The surface covered on this histidinol-phosphatase from Bacilli is made mostly of loops. Two stretches near the N-terminus present a mix of aromatic, small and acidic side chains, and beside them lies a charged patch formed by later loops and short helices. The binder is a nanobody of 120 residues.

Target sequence: MGYYDQHMHTHFSPDSAESFENYLEETDGILVTTEHLDFHDAYNGGVDTVLDYAAYSEKIDTLNAVHDGRIRRGIEVGYTPESHTQIESYLEGKAFDVILLSVHQNGLYDYLQPIIDEMDPKAVMKEYFELCTEAVRQVDGANVFAHFDYGIRRLPVTADDLREFEPELKELLKEILAKEMALELNTRSMYEYKNADLYRYMIGLYLEMGGTRFSLGSDAHSIKKYRYHFNDAIALLREFGVTGLTQFKDRIAYTEPI

Starting nanobody: EVQLAESGGGLVEPGGSLRLSCAASGRTISNYYMGWGRQAPGKQRELVATINVGGYSGYVDSVKGRFTISRDNAKNTVYLQMNSLKPEDTAVYYCNAKEIDDGDFLSGSWGQGTQVTVSS

In silico complex, binder last:
């Protein structure tokens, strides 16, 4: 198969203990990791989560010498308004094959923290989708908009609830299209967090608006989730008549048939 | 459960250095996300430095360039090297251990703490 997982982590991210070597045993194909960049990371007590690019790139170069150059470089950028300049400065002069754009936090809390359970779900949704739209507008050069549902993973949200926010979702998708980004199907969100029906709604809306670029990622932090439920996600895309996945090399898009 | 015992605190002059140690027992820390927090009088405990399984370390702005976290898995110990100490670094310092499960931080353990006092 020519398509590969475009969202996964190693111990170059704070929340993973997994190695490149263990992922390499799972596939002879292209391997990309998308390590965290989250300034003032609320999930981690406000500690900066900054990928050590020099160490990351050196590890990849070493492994590529004996793995036929099949390892690619990626990063998952967590946006907050306060960190925009730091994000730009970090990315300048660094080579990546793929850049994911995420919203993980609002500057006070991460959307996966238990305090979210004490908040009004509709207020959280409104804030989160507004931040997502801001992120896409403000951050240049990102390739993939990751897990559109991250900020609602803890919430009891249905597709009907998303429909109430369709104007906000259309504004987000309009910006994604304008930046020529891919929309991620995140299999952790879809099948571990049980949000596949939300993705069904979002896929339909995206296609209706003329969207064509889809990325597939597991959000794996260990080999246990490598390509997690990929067959189910591909089957869902095929229900909509989607015939390819968008993948990236040197930040240039290409399509792999599914 | 992992049990954590801090040591190495004391009284030091501004500009001085201290090295804190956190000895873990009950579990090996090789698969744990480790950190140091501190609690100044009348304030909430705050994380200041973290280090993951692979040696990835993170710091808050107030200690960057002055503090270095490290781990020695063979000794089941984590260290905090504190240089260029300031009066505002005065606090009880606590070691923290969190288990990681596929990208989730599980409930962690804190040690009993060691006092660091920076004054002339």
């Amino acid at each position: 198969m020519g398509y590969y997982d475009q969202h996964m982590h190693t111990h170059f991210s704070p929340d993973s203990a997994e190695s490149f070597e263990n992922y390499l045993e799972e596939t002879d194909g292209i391997l990309v990791t998308t390590e965290h960049l989250d300034f003032h990371d609320a999930y981690n007590g406000g500690v900066d989560t900054v990928l050590d690019y020099a160490a990351y790139s050196e590890k990849i170069d070493t492994l590529n010498a004996v793995h036929d150059g099949r390892i690619r470089r990626g990063i998952e950028v967590g946006y907050t308004p306060e960190s925009h300049t730091q994000i730009e400065s970090y990315l300048e002069g660094k080579a990546f094959d793929v850049i994911l754009l995420s919203v993980h936090q609002n500057g006070l809390y991460d959307y996966l923290q238990p305090i979210i359970d004490e908040m009004d779900p509709k207020a959280v949704m409104k804030e989160y989708f507004e931040l997502c739209t801001e992120a896409v507008r403000q951050v240049d050069g990102a390739n993939v908009f990751a897990h559109f549902d991250y900020g609602i993973r803890r919430l009891p949200v249905t597709a009907d609830d998303l429909r109430e926010f369709e104007p906000e979702l259309k504004e987000l998708l309009k910006e994604i299209l304008a930046k020529e980004m891919a929309l991620e199907l995140n299999t952790r969100s879809m099948y571990e967090y049980k949000n596949a029906d939300l993705y069904r709604y979002m896929i339909g809306l995206y296609l209706e608006m003329g969207g064509t670029r889809f990325s597939l990622g597991s959000d794996a932090h260990s080999i246990k989730k490598y390509r997690y439920h990929f067959n189910d996600a591909i089957a869902l895309l095929r229900e909509f008549g989607v015939t390819g996945l968008t993948q990236f090399k040197d930040r240039i898009a290409y399509t792999e048939p599914i | 459960e992992v049990q954590l015992a801090e040591s190495g605190g004391g009284l030091v002059e501004p500009g001085g250095s201290l090295r804190l140690s956190c000895a873990a027992s009950g579990r090996t820390i090789s698969n744990y996300y480790m950190g140091w927090g501190r609690q100044a009088p009348g304030k909430q405990r705050e994380l200041v430095a973290t280090i993951n399984v692979g040696g990835y370390s993170g710091y808050v702005d107030s200690v960057k360039g002055r503090f270095t976290i490290s781990r020695d898995n063979a000794k089941n110990t984590v260290y905090l090297q504190m240089n260029s100490l300031k009066p505002e670094d005065t606090a009880v310092y606590y070691c923290n251990a969190k288990e990681i499960d596929d990208g989730d931080f599980l409930s962690g353990s804190w040690g009993q703490g060691t006092q660091v006092t920076v004054s002339s």

All structures and binding outcomes here are computed predictions, and none has been measured. Residues are numbered sequentially along each chain, without an antibody numbering scheme, and mutations always refer to the nanobody.

At the start, the nanobody's CDR1 rests on target Pro14 and Asn44. CDR2 covers target His11 to Pro14 and Asp48 to Val50, while CDR3 runs past target Asp15 to the charged patch around Arg188 and Lys225. Each variant is built on the best design so far and compared with it.

Y56N/D102K/F105I is computed to be strongly unfavorable. No reliable pose emerges, so only the original contacts offer clues. In CDR2, Tyr56 lay against target Phe12, Thr49 and Val50. In CDR3, Phe105 touched target Asp15 and Tyr43, and Asp102 formed salt bridges with target Arg188 and Lys225. Lysine may be repelled there, but two aromatic rings disappear at the same time.

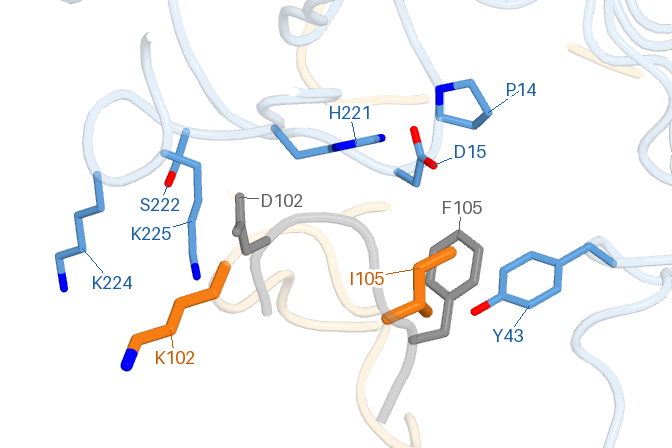
D102K and F105I near target Asp15, Tyr43 and Lys225, with old side chains gray, new ones orange and target residues blue. Throughout, dashed lines are the polar contacts of just the one model drawn; the text goes by what most predictions agree on, which may be fewer bonds.

With D102S alone, predicted binding is sharply reduced. Besides its salt bridges, the nanobody's Asp102 made hydrogen bonds to target His221 and Ser222, whereas serine only grazes this site. Nearby Asp104 takes up a salt bridge with target Arg188, evidently without making good the loss. The site seems to need a carboxylate, which offers both charge and several hydrogen-bond acceptors.

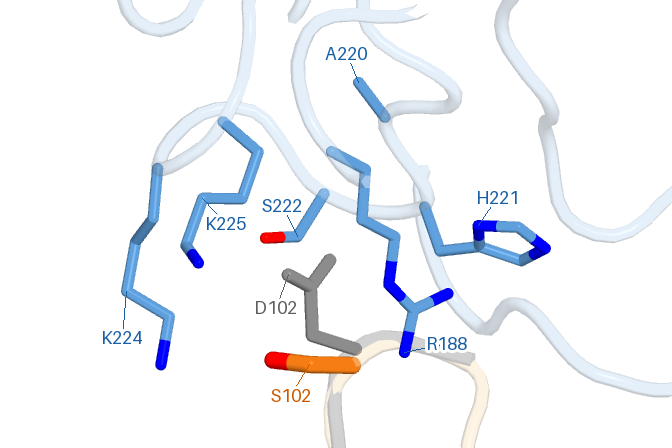
D102S beside target Arg188, His221, Ser222 and Lys225.

The calculation heavily disfavors V53I/D101T. In CDR2, isoleucine sits against target Ala17 just as valine did. In CDR3, threonine gives up the salt bridge from Asp101 to target Lys224, and neighboring Asp102 loses its links to target Arg188 and the backbone of His221 and Ser222. A loosened CDR3 is a plausible cause, though the mutations are not tested separately.

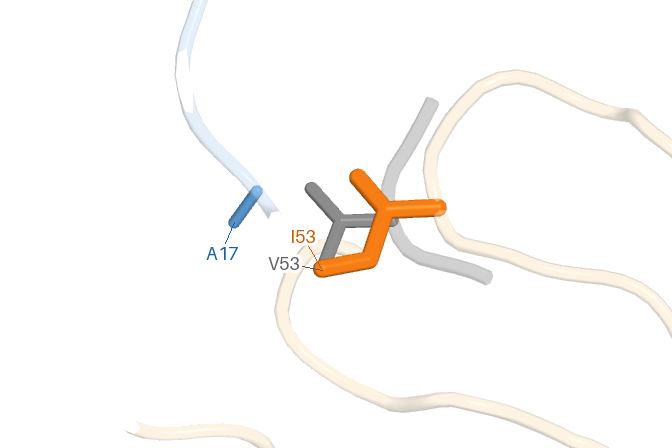
V53I next to target Ala17.

Y56L/G58P/G103Q is predicted to destabilize the complex substantially. In CDR2, Leu56 touches target Pro14 in place of the tyrosine's broader footing, Pro58 meets target Val47, and Tyr59 loses its backbone hydrogen bond to target Asp48. In CDR3, Gln103 reaches target Arg188 and His221 but forfeits the glycine's backbone bond to target Asp15. Replacing two flexible glycines may strain the loops more than the new contacts repay.

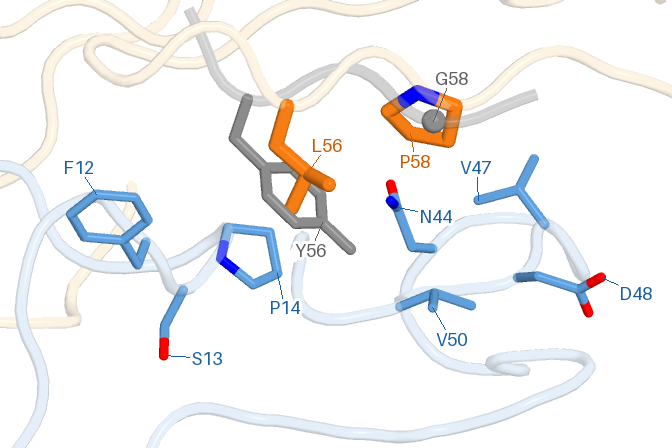
Y56L and G58P among target Phe12, Pro14, Val47 and Val50.

For Y56N/D102P, predicted binding falls steeply, and the model finds no dependable pose. Proline removes the charge and backbone NH of the nanobody's Asp102, while asparagine cannot cover the target surface that Tyr56 did. Losing the aspartate was already costly alone, so this says little about position 56.

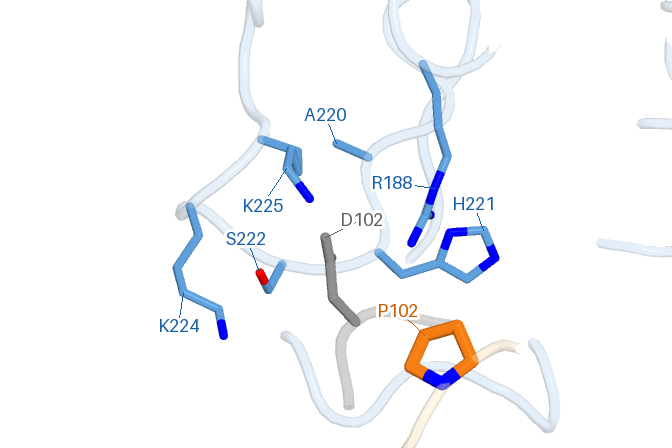
D102P overlaid on the earlier pose, near target Arg188, Ser222 and Lys225.

N52R/Y56R/Y59F, all in CDR2, is computed to be highly unfavorable. The nanobody can no longer be placed with confidence. Its Asn52 had hydrogen-bonded to the backbone of target His11 and Ser13, and Tyr59 had bonded to target Asp48 through its own backbone, which phenylalanine retains. Two long, charged arginines may fit poorly against the largely nonpolar Phe12, Pro14 and Val50 of the target.

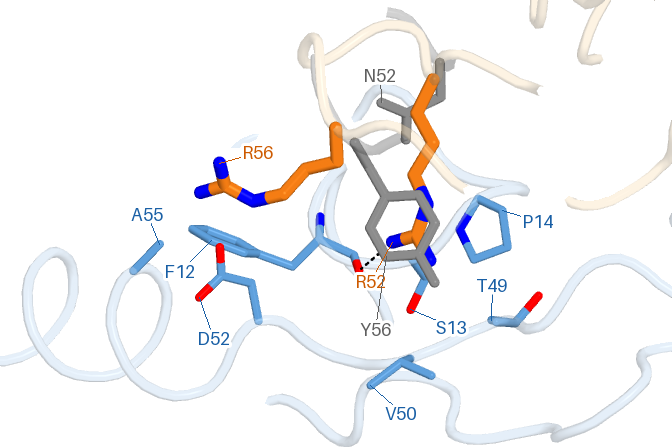
N52R and Y56R near target Phe12, Ser13, Pro14 and Val50.

N52Q/Y56L leaves predicted binding essentially unchanged. The nanobody's Gln52 stays against target Pro14 but lacks the asparagine's hydrogen bonds, and Leu56 shifts toward target Asp52. The bond from Tyr59 to target Asp48 goes, while Ile100 in CDR3 gains contact with target Ser16. The contacts do not explain why so much loss is tolerated, but tyrosine at 56 appears replaceable in this setting. The starting design is kept.

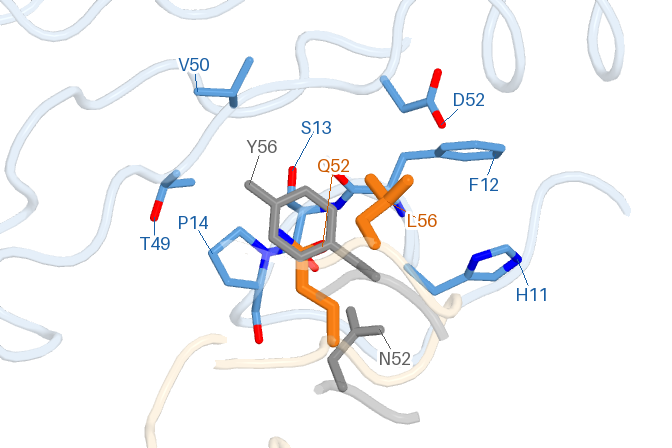
N52Q and Y56L with target His11, Pro14, Val50 and Asp52.

G103R is strongly disfavored by the calculation. This CDR3 glycine lay close enough to target Asp15 for their backbones to hydrogen-bond, and with arginine no trustworthy pose remains. Taken with the earlier glutamine, this suggests that the loop needs glycine's small size or backbone freedom, even with an acidic target residue nearby.

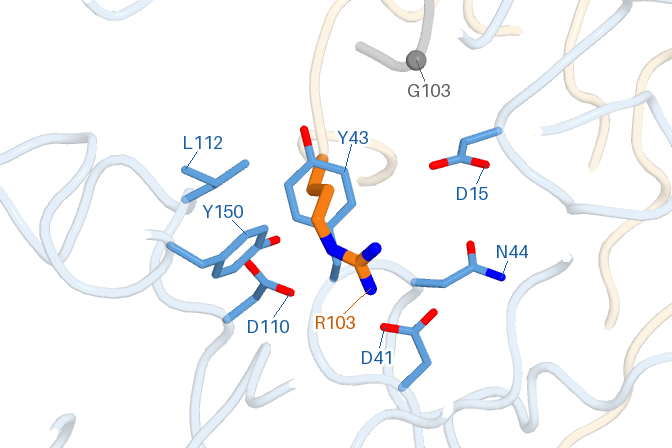
G103R overlaid on the earlier pose, near target Asp15, Tyr43 and Asp110.

N52T/G58N is predicted to stabilize the complex. In CDR2, Thr52 keeps the hydrogen bond to the backbone of target His11 and the contact with Pro14. Where Gly58 hardly reached the target, asparagine now lies against target Asp48 and bonds to the backbone of Val50, a likely though unisolated source of the gain. Elsewhere, Tyr59 loses its backbone bond, and the salt bridge to target Arg188 passes from Asp102 to Asp104. Both mutations are carried forward.

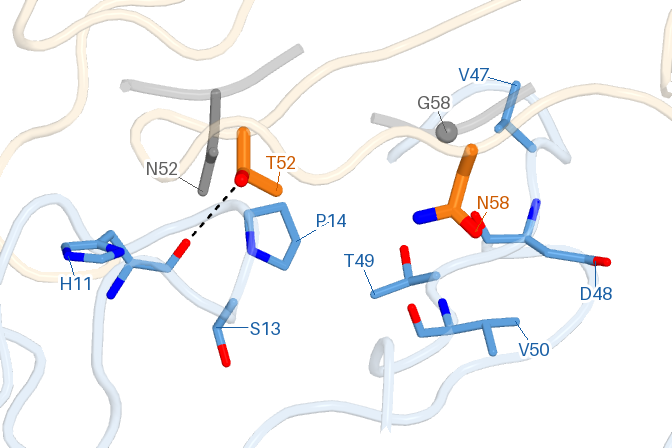
N52T and G58N with target His11, Pro14, Asp48 and Val50.

Predicted binding is improved by Y33L in CDR1. Leucine keeps the contact with target Pro14 and drops the tyrosine's packing and hydrogen bond with target Asn44. In CDR3, Lys98 now bonds to the backbone of target Tyr43, and Asp104 exchanges its salt bridge for a hydrogen bond to that tyrosine. The smaller side chain may let CDR3 settle closer to this target loop. Leu33 joins the best design so far.

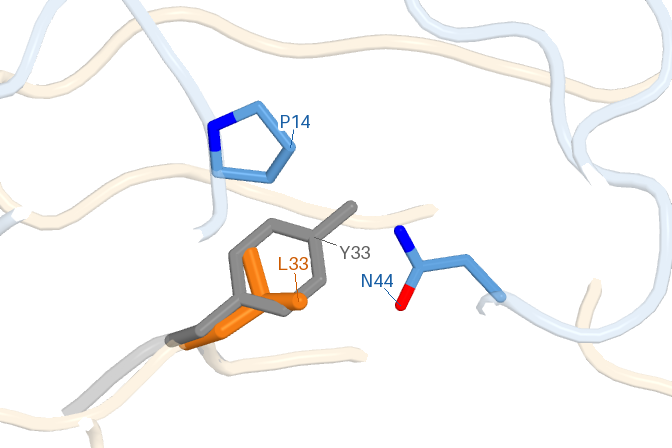
Y33L beside target Pro14 and Asn44.

G54V/N58I/F105V is computed to be very unfavorable, with no credible pose to inspect. In CDR2, Gly54 shared a backbone hydrogen bond with target His11, and Asn58 bonded to target Val50. In CDR3, Phe105 covered target Pro14, Asp15 and Tyr43. Branched aliphatic residues could crowd the first site, cannot supply a side-chain bond at the second, and offer less surface at the third.

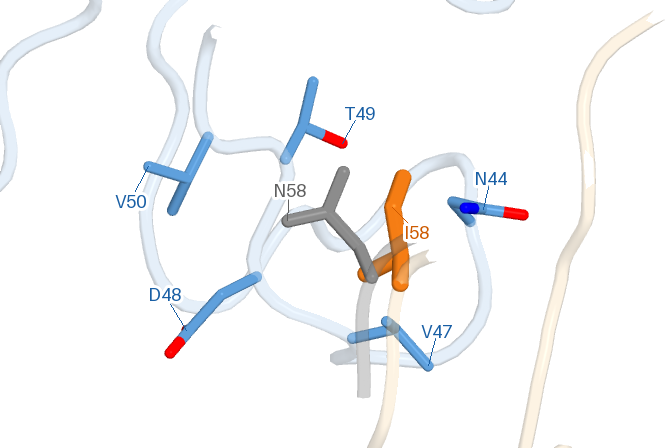
N58I near target Asp48, Thr49 and Val50.

The CDR3 pair K98N/I100T greatly reduces predicted binding. The nanobody's Lys98 had hydrogen-bonded to target Tyr43 and Asn44, and Ile100 had rested on target Asp15 and Ser16. Asparagine may be too short to span the gap, and threonine offers less nonpolar surface, but the pose is too uncertain to confirm either idea.

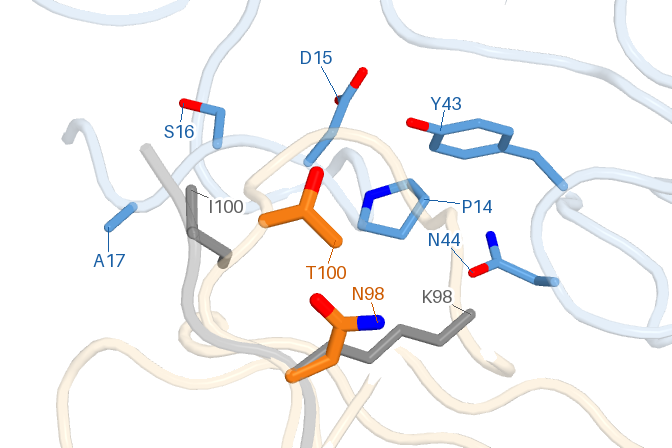
K98N and I100T overlaid on the earlier pose, near target Asp15, Ser16, Tyr43 and Asn44.

L33Y/G54N is predicted to destabilize the complex markedly. The restored CDR1 tyrosine regains its bond to target Asn44. In CDR2, however, Asn54 presses on target His11 without the glycine's backbone bond, and Thr52 and Asn58 lose their bonds to target His11 and Val50. A side chain at 54 may push the loop out of position, adding to the cost of undoing Y33L.

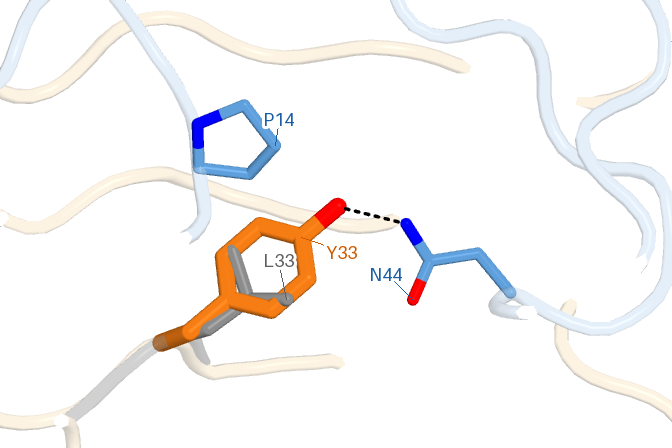
L33Y with target Pro14 and Asn44.

The calculation strongly disfavors T52V/N58D in CDR2. Valine matches threonine's shape and still touches target Pro14, but has no hydroxyl for the backbone of His11. The nanobody's Asp58 keeps the bond to target Val50 while bringing a negative charge close to target Asp48, and Lys98 loses its bond to target Tyr43. Both mutations preserve size, so polarity and charge are the likely culprits.

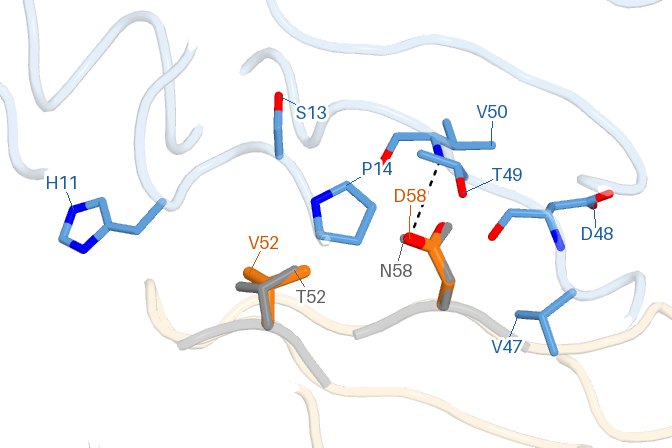
T52V and N58D among target His11, Pro14, Asp48 and Val50.

T52I by itself is computed to be unfavorable. Isoleucine adds contact with target Phe12 but cannot hydrogen-bond to His11, and the nanobody's Asn58 slips off target Thr49. In this version of CDR2, a small polar residue seems worth more than extra nonpolar packing, although the earlier glutamine variant lost the same bond without a net penalty.

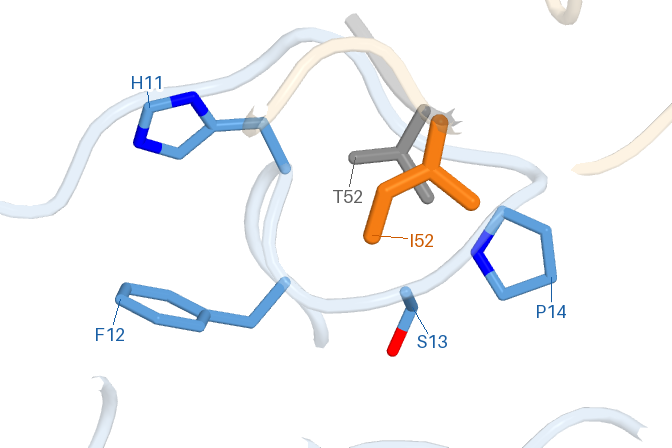
T52I beside target His11, Phe12 and Pro14.

V53A/Y59R/L106V is favored by the calculation. In CDR2, Ala53 stays on target Ala17 but no longer touches His11, and Arg59 merely brushes target Val47. In CDR3, Val106 comes lightly against target Tyr43, while Asp104 loses its hydrogen bond to that residue. These small shifts do not account for the gain, and no single mutation can be credited. All three are carried forward.

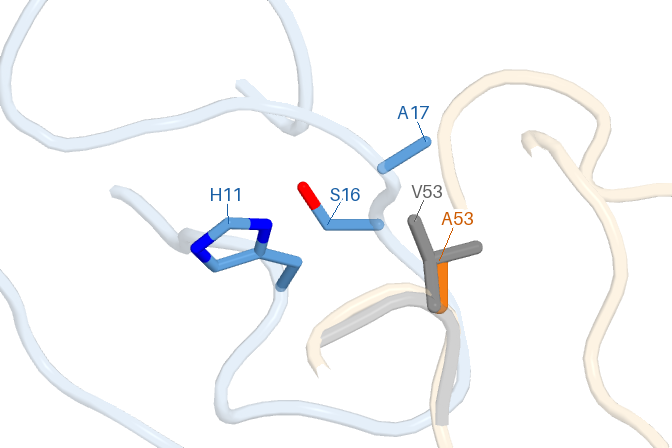
V53A near target His11, Ser16 and Ala17.

With G54F/K98R, predicted binding is much reduced. In CDR2, Phe54 lies against target His11 in place of the glycine's backbone bond, Thr52 loses its own bond to His11, and Ala53 leaves target Ala17. In CDR3, Arg98 bonds to target Asn44 but gives up the lysine's hold on Tyr43. The disruption in CDR2 resembles that seen with Asn54, again suggesting little room there, though the arginine may contribute.

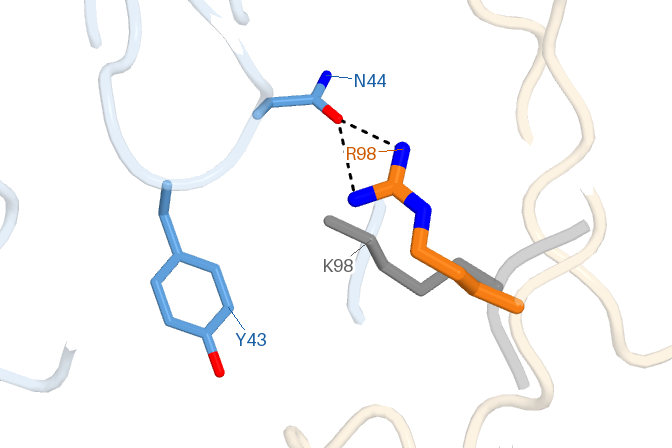
K98R beside target Tyr43 and Asn44.

The best design overall carries Y33L/N52T/V53A/G58N/Y59R/L106V. Its predicted binding is greatly improved over the start, and its interface is modelled with confidence.

Final nanobody: EVQLAESGGGLVEPGGSLRLSCAASGRTISNYLMGWGRQAPGKQRELVATITAGGYSNRVDSVKGRFTISRDNAKNTVYLQMNSLKPEDTAVYYCNAKEIDDGDFVSGSWGQGTQVTVSS

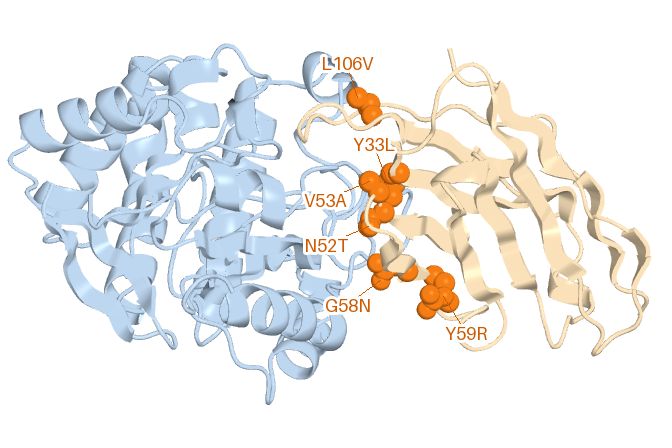
The final complex, with the target pale blue, the nanobody pale orange and side chains that differ from the start as orange spheres.

For this target, the predictions favor a compact CDR2 that hydrogen-bonds to exposed backbone. That means a small polar residue at 52 and glycine at 54 for target His11, and a neutral amide at 58 for target Val50. In CDR1, leucine is preferred to tyrosine at 33, over target Pro14. In CDR3, the clearest preferences are aspartate at 102, facing target Arg188, Ser222 and Lys225, and glycine at 103, against target Asp15. Lys98, Ile100 and Phe105 also carry the modelled interface, with the lysine bonding to target Tyr43 and the other two supplying nonpolar surface, though each was changed only in combination.

The calculations argue against removing the negative charge at 102, adding a side chain at 103, or making 52 purely hydrophobic. Less certainly, because the evidence comes from combined mutations, they also discourage any side chain at 54 and an acidic residue at 58, next to the target's Asp48.